Side-chain swaps in an antibody against a Clostridium RusA nuclease

An isoleucine in a target loop, met by several antibody side chains at once, is the landmark of this site. Beside it lie a helix and a strand whose backbone is open to hydrogen bonding. The target is a RusA family crossover junction endodeoxyribonuclease from Clostridium, and the binder is an antibody Fv.

Target sequence: MLQGARWKIPRRLYKALIVAYYKIPKSYSKKRVQAIRDGLEKPIKKPDADNIAKIILDSLNGIAYKDDSQIIELSVIKRYTEENERVEFELI

Starting design: VH: EVQLVESGGGLVQPGGSLRLSCAASGFTSSFNVLNWVRQAPGKGLEWVSWITNKDGNTYYADSVKGRFTISRDNAKNSLSLQMNSLRDEDTAVYYCARLILTVYNSGLEVWGQGTTVTVSS VL: DIQMTQSPSSVSASVGDRVTITCRASQGIGNGLAWYQQKPGKAPKFLIYAASNLHSGVPSRFSGSGSGTDFTLTISSLQPEDFATYYCLQFRSRAWTFGGGTKVEIK

This is the structural model for those sequences.
Amino acid sequence: MLQGARWKIPRRLYKALIVAYYKIPKSYSKKRVQAIRDGLEKPIKKPDADNIAKIILDSLNGIAYKDDSQIIELSVIKRYTEENERVEFELI
Amino acid sequence: EVQLVESGGGLVQPGGSLRLSCAASGFTSSFNVLNWVRQAPGKGLEWVSWITNKDGNTYYADSVKGRFTISRDNAKNSLSLQMNSLRDEDTAVYYCARLILTVYNSGLEVWGQGTTVTVSS
Amino acid sequence: DIQMTQSPSSVSASVGDRVTITCRASQGIGNGLAWYQQKPGKAPKFLIYAASNLHSGVPSRFSGSGSGTDFTLTISSLQPEDFATYYCLQFRSRAWTFGGGTKVEIK
């Protein structure tokens, strides 16, 4: 049976979106919380976006993809949440 | 809110087969990893297998490789574990659990209540 | 595979005692470690993620520390509801590994 000679095919390539949600401190005023809800204030606290990218991409190496070299475009977005802190991850 | 409910446990003879199910609710479209973890009577926790929603990547503990098959149906929000060639040592409570990602790392945050598998003559 | 050696296997303690539980990884896992509490007949409960971060709703008497290979869970003042079995879990590798567990019993 001829399986056919396969010419070399590039690895599957991905775009990745990471959205990191930070909890709003309870000490913030109602006015400040409303500014956050209106999108006027974004989180500037650590971990920083590049550290989040490293942590998430390293932890998913061998799970979501074979090698993080397959990620050709990466977006990291920092947002507040009124719920639990979390990271949402998408491969496109 | 994510909730996980296992089913399909029961009594089975050695060499037999059994299929476990886990109904998941509260899913998002974001990347996630579902897991099976088991606990033999009076023993500790043992990770069995994980599966991703994107691309359906899987991995298995050496103790179950070749005998167990993890699968998921994303449209039905369900996870399955097909267990073949069952042995006495597979007797356990089987939990499904979901990986959560955080700004610091990850963990198995959401667990089902477990379903009991007994492999006995 | 990465082995997790958890100690002690059990500890008898009184309410108010400080309890320390350790996990040692056979190779470096950074902060890729979580702690779980399990009571008889119940599913494990998530306590600590990334070695040192308390999950929502976990009392402040619980704390985690360590990185690399040596990790510690501490209960600063044991309460009646803390009598349970505790497990660490690593997910640095593709094959995930629990520690053997530590049963905390009333003295």
């Amino acid at each position: 049976m001829l399986q056919g000679a396969r010419w070399k095919i590039p690895r599957r390539l991905y775009k990745a979106l990471i959205v990191a949600y930070y909890k709003i401190p309870k000490s913030y005023s109602k006015k400040r919380v409303q500014a956050i809800r209106d999108g006027l204030e974004k989180p500037i606290k650590k971990p920083d976006a590049d550290n989040i990218a490293k942590i998430i991409l390293d932890s998913l190496n061998g799970i979501a993809y074979k090698d993080d070299s397959q990620i050709i475009e990466l977006s990291v977005i920092k947002r507040y949440t009124e719920e639990n802190e979390r990271v949402e991850f998408e491969l496109i | 809110e994510v909730q996980l409910v296992e089913s399909g446990g029961g009594l089975v003879q050695p060499g037999g087969s059994l299929r476990l199910s886990c109904a998941a609710s509260g899913f998002t479209s974001s990347f996630n990893v579902l897991n099976w973890v088991r606990q033999a009577p009076g023993k500790g926790l043992e990770w069995v297998s994980w599966i991703t929603n994107k691309d359906g990547n899987t991995y298995y503990a050496d103790s179950v490789k070749g005998r167990f098959t993890i699968s998921r149906d994303n449209a039905k929000n369900s996870l399955s574990l097909q267990m073949n060639s069952l042995r006495d040592e597979d007797t356990a409570v089987y939990y499904c659990a979901r990986l959560i990602l955080t700004v610091y790392n990850s963990g198995l945050e959401v667990w089902g209540q477990g379903t009991t598998v007994t492999v006995s003559s | 595979d990465i082995q997790m050696t958890q100690s002690p296997s059990s500890v008898s303690a009184s309410v108010g005692d400080r309890v320390t539980i350790t996990c040692r990884a056979s190779q470096g896992i950074g902060n890729g470690l979580a702690w779980y509490q399990q009571k008889p007949g119940k599913a494990p409960k998530f306590l600590i993620y990334a070695a040192s971060n308390l999950h929502s709703g976990v009392p402040s008497r619980f704390s985690g520390s360590g990185s690399g290979t040596d990790f510690t869970l501490t209960i600063s003042s044991l309460q009646p509801e803390d009598f349970a079995t505790y497990y660490c879990l690593q997910f640095r590798s593709r094959a995930w590994t629990f520690g053997g567990g530590t049963k905390v019993e009333i003295k």

All structures and binding changes here are computational predictions, not laboratory observations. Residues are numbered sequentially along each chain, not by an antibody scheme.

1. Problem: What happens on swapping heavy-chain Trp50 to Val, in CDR-H2? Solution: Predicted affinity decreases sharply. The tryptophan rests against target Ile63, the loop isoleucine, whereas the valine variant has no reliably modelled placement. Valine is probably too small to replace the broad ring.

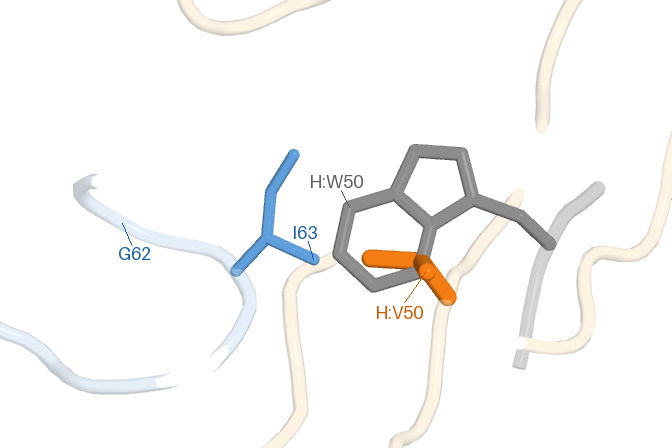
Heavy-chain Trp50 to Val beside target Gly62 and Ile63, with the old side chain gray, the new one orange and target residues blue. Only one of the repeated predictions is pictured each time, with dashes for its possible hydrogen bonds; only those that persist from model to model count as bonds in the text.

2. Problem: How does heavy-chain Leu101 to Asn, in CDR-H3, compare with the starting design? Solution: The modelled interaction gets weaker. Leucine lies against target Leu60 and Val87 and shares a backbone hydrogen bond with Val87. Asparagine keeps Leu60 and hydrogen-bonds to target Ser59 but loses Val87, while heavy-chain Val103 leaves target Ala20 and Tyr22. A polar amide seems poorly suited to this greasy patch.

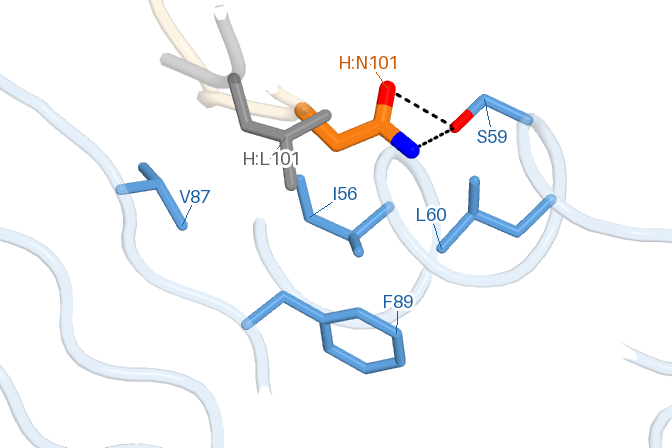
Heavy-chain Leu101 to Asn, with target Ser59, Leu60 and Val87.

3. Problem: What does heavy-chain Ser29 to Lys do in CDR-H1? Solution: Predicted affinity is essentially unchanged. Serine only grazes target Glu90, and lysine finds no lasting partner, despite that nearby opposite charge.

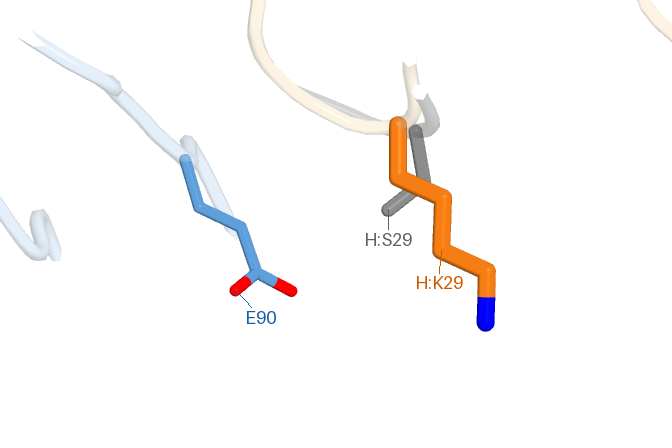
Heavy-chain Ser29 to Lys, with target Glu90.

4. Problem: What about heavy-chain Leu101 to Lys? Solution: Predicted affinity decreases. Lysine still leans on target Leu60, but the packing and backbone bond with target Val87 disappear. Together with the asparagine variant, this suggests the position needs a nonpolar side chain.

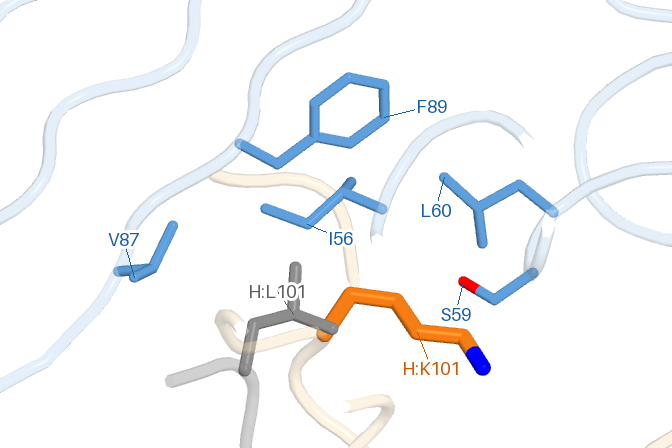
Heavy-chain Leu101 to Lys, with target Leu60, Val87 and Phe89.

5. Problem: How does heavy-chain Lys54 to Arg fare in CDR-H2? Solution: The modelled interaction holds steady. A faint contact with target Leu91 gives way to a salt bridge with target Glu90. The charge pair may only repay the cost of shedding water.

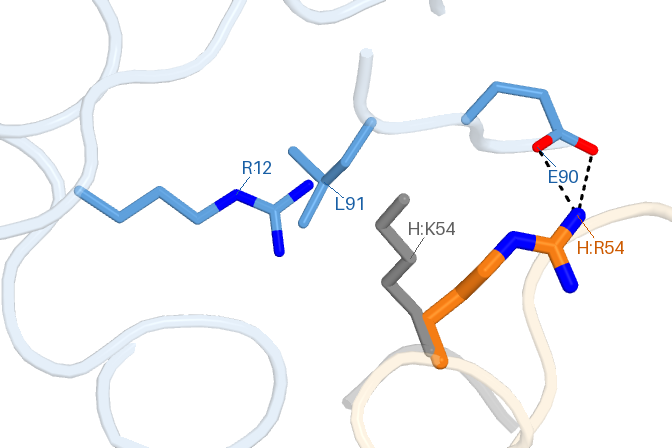
Heavy-chain Lys54 to Arg, with target Arg12, Glu90 and Leu91.

6. Problem: What follows from light-chain Ser56 to Asn, in CDR-L2? Solution: Predicted affinity stays about level. Serine hydrogen-bonds to target Asn84, which the new side chain merely brushes, so that bond appears to contribute little.

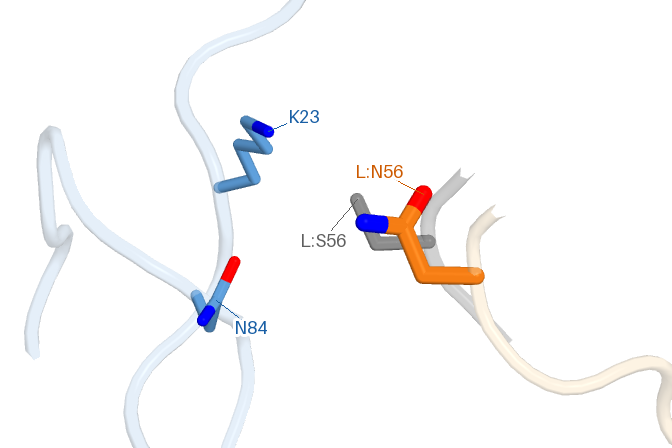
Light-chain Ser56 to Asn, with target Lys23 and Asn84.

7. Problem: What is the effect of heavy-chain Asp55 to Glu, in CDR-H2? Solution: The modelled interaction is much the same. The longer acid keeps the salt bridge to target Arg12 but drops the hydrogen bond to target Tyr14. Heavy-chain Lys54 gains a salt bridge to target Glu90, possibly compensating. The starting sequence remains the best design so far.

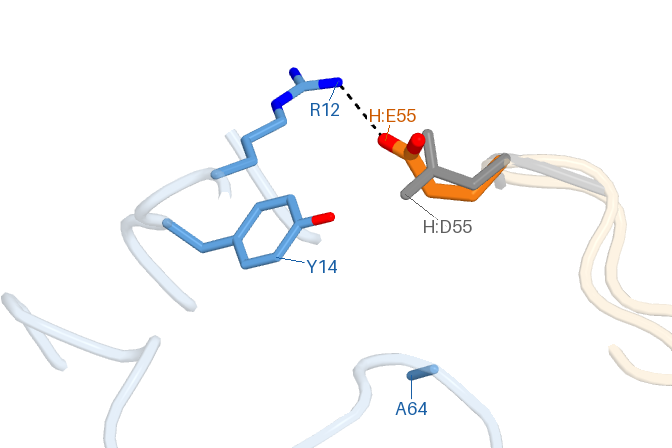
Heavy-chain Asp55 to Glu, with target Arg12 and Tyr14.

8. Problem: What comes of heavy-chain Thr102 to Leu, in CDR-H3? Solution: Predicted affinity increases, and the swap is carried forward. Both residues only skim target Ile56, Glu85, Arg86 and Val87, and heavy-chain Val103 loses its packing with target Ala20 and Tyr22. These contacts do not explain the gain.

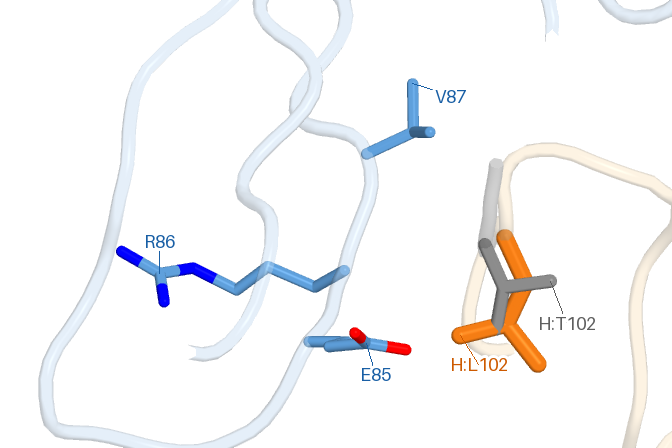
Heavy-chain Thr102 to Leu, with target Glu85, Arg86 and Val87.

9. Problem: How does the best design so far respond to heavy-chain Lys54 to Trp? Solution: The modelled interaction gets far weaker. In this background, lysine rests on target Leu91, close to the like charge of target Arg12. With tryptophan, no dependable bound arrangement emerges. Since arginine is tolerated, the site may accept flexible, charged side chains but not a rigid, bulky ring.

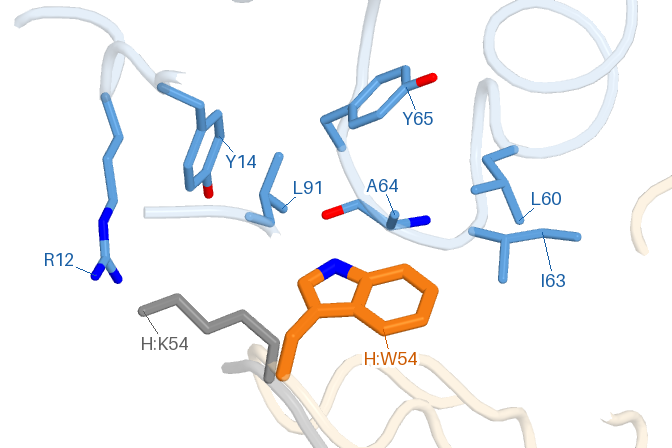
Heavy-chain Lys54 to Trp, laid onto the earlier design's pose, with target Arg12, Tyr14 and Leu91.

10. Problem: What does heavy-chain Phe31 to Leu do in CDR-H1? Solution: There is a large decrease in predicted affinity. Either residue nestles against target Leu60, Ala64 and Phe89 and forms a backbone hydrogen bond with Phe89, so the contacts alone offer no explanation. The larger aromatic ring may fill this hydrophobic space more completely.

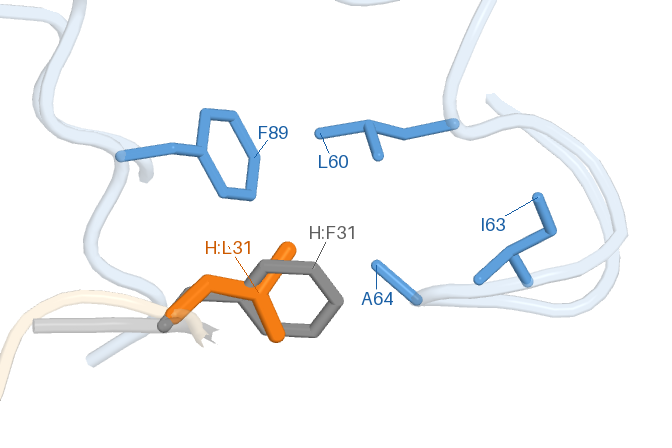
Heavy-chain Phe31 to Leu, with target Leu60, Ala64 and Phe89.

11. Problem: How does heavy-chain Ser106 to Ile fare in CDR-H3? Solution: The modelled interaction gets stronger, making this the best design so far. Old and new residues alike make only glancing contact with target Ser59. However, heavy-chain Asn105 gains a hydrogen bond to that serine, and heavy-chain Ile100 comes off target Arg86. The benefit may come from a resettling of the loop.

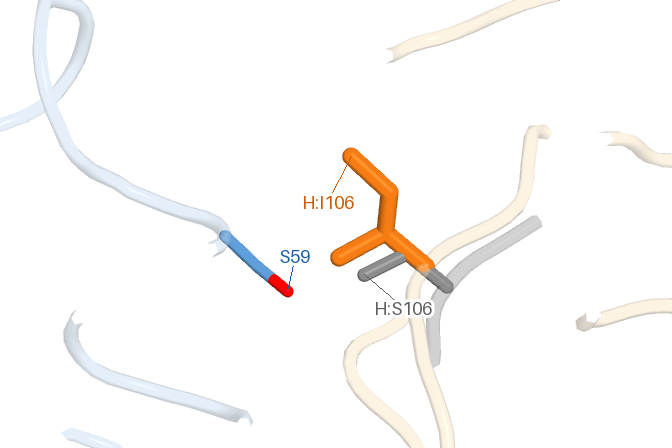
Heavy-chain Ser106 to Ile, with target Ser59.

12. Problem: What about light-chain Arg94 to Thr, in CDR-L3? Solution: Predicted affinity hardly moves, and arginine stays. Arginine lies against target Gly62, which the shorter threonine scarcely reaches, suggesting that this contact is dispensable.

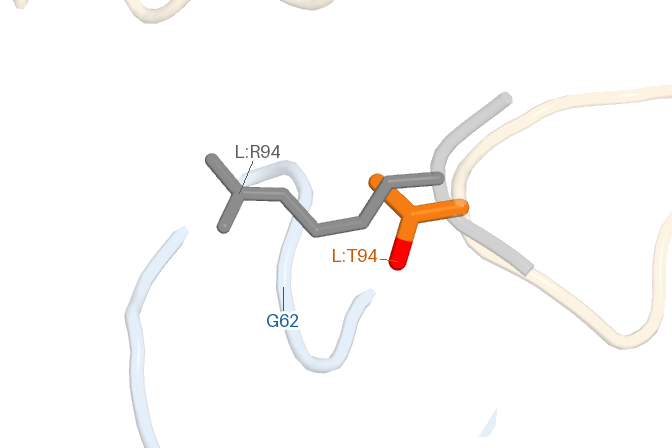
Light-chain Arg94 to Thr, with target Gly62.

13. Problem: What happens with heavy-chain Asn105 to Gly, in CDR-H3? Solution: Predicted affinity increases, and the swap is kept. The hydrogen bond to target Ser59 goes, and glycine just brushes target Ile55, but heavy-chain Ile106 now settles against Ser59. Removing a side chain may give the loop the room or flexibility to seat its neighbour.

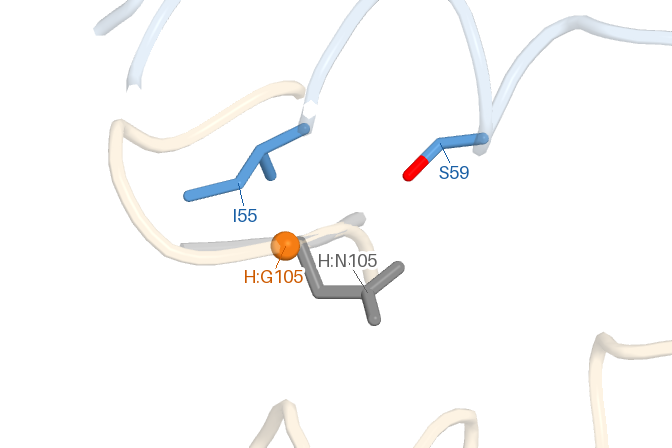
Heavy-chain Asn105 to Gly, with target Ile55 and Ser59.

14. Problem: What follows from heavy-chain Asp55 to Phe? Solution: The modelled interaction is about as strong as before, so aspartate remains. The ring replaces the salt bridge to target Arg12 and the hydrogen bond to target Tyr14 with packing against both. Heavy-chain Lys54 loses its contact with target Leu91, but also its closeness to the like-charged Arg12. Gains and losses plausibly cancel.

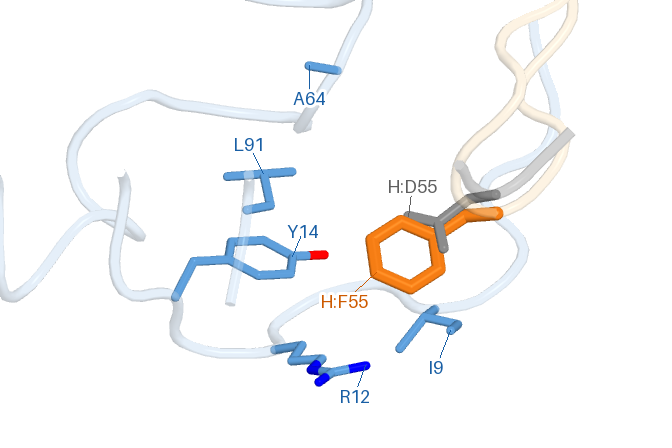
Heavy-chain Asp55 to Phe, with target Arg12, Tyr14 and Leu91.

15. Problem: What is the effect of heavy-chain Leu102 to Ile? Solution: Predicted affinity decreases, and leucine is retained. Isoleucine keeps the faint contacts with target Ile56, Arg86 and Val87, though not Glu85. Heavy-chain Leu101 and Val103 gain packing against target Ile56 and Tyr22 respectively, so the contacts hardly account for the decline. Isoleucine and threonine both branch next to the backbone and both trail leucine, hinting that this shape suits the loop less well.

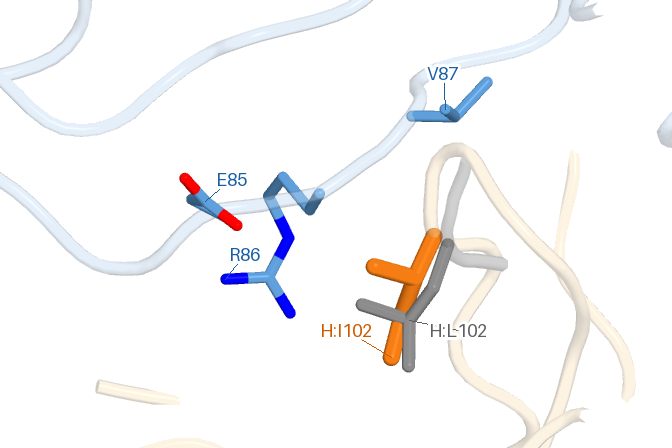
Heavy-chain Leu102 to Ile, with target Glu85, Arg86 and Val87.

The best design overall is variant 13, which combines heavy-chain Thr102 to Leu, Asn105 to Gly and Ser106 to Ile. Its predicted affinity is far above the starting design's, and its interface is modelled with confidence.

Final design: VH: EVQLVESGGGLVQPGGSLRLSCAASGFTSSFNVLNWVRQAPGKGLEWVSWITNKDGNTYYADSVKGRFTISRDNAKNSLSLQMNSLRDEDTAVYYCARLILLVYGIGLEVWGQGTTVTVSS VL: DIQMTQSPSSVSASVGDRVTITCRASQGIGNGLAWYQQKPGKAPKFLIYAASNLHSGVPSRFSGSGSGTDFTLTISSLQPEDFATYYCLQFRSRAWTFGGGTKVEIK

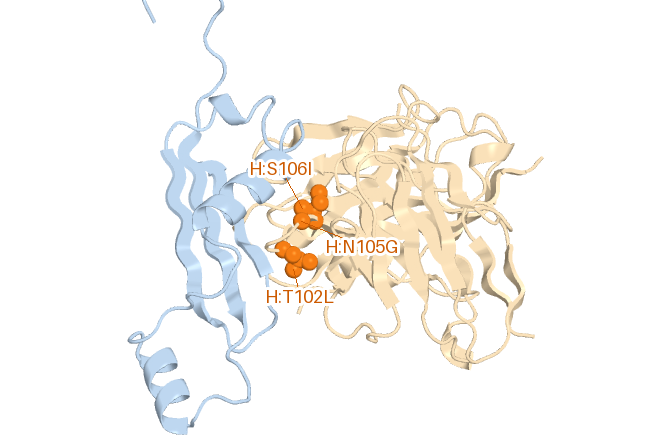
The whole final complex, with the target pale blue, the binder pale orange and side chains that differ from the start as orange spheres.

The predictions favor a hydrophobic core supplied by the heavy chain: an aromatic Phe31 against target Leu60, Ala64 and Phe89, a broad Trp50 on target Ile63, and a nonpolar Leu101 against target Leu60, Val87 and Phe89. Backbone hydrogen bonds from heavy-chain Phe31 and Leu101 tie this core to the target strand. In CDR-H3, they favor leucine at 102, glycine at 105 and isoleucine at 106.

The swaps tried at heavy-chain 29 and 55 and light-chain 56 and 94 make little predicted difference, and heavy-chain 54 takes lysine or arginine. The heavy-chain changes to avoid, by these predictions, are smaller aliphatic residues at 31 or 50, polar or charged ones at 101, branching next to the backbone at 102, and tryptophan at 54.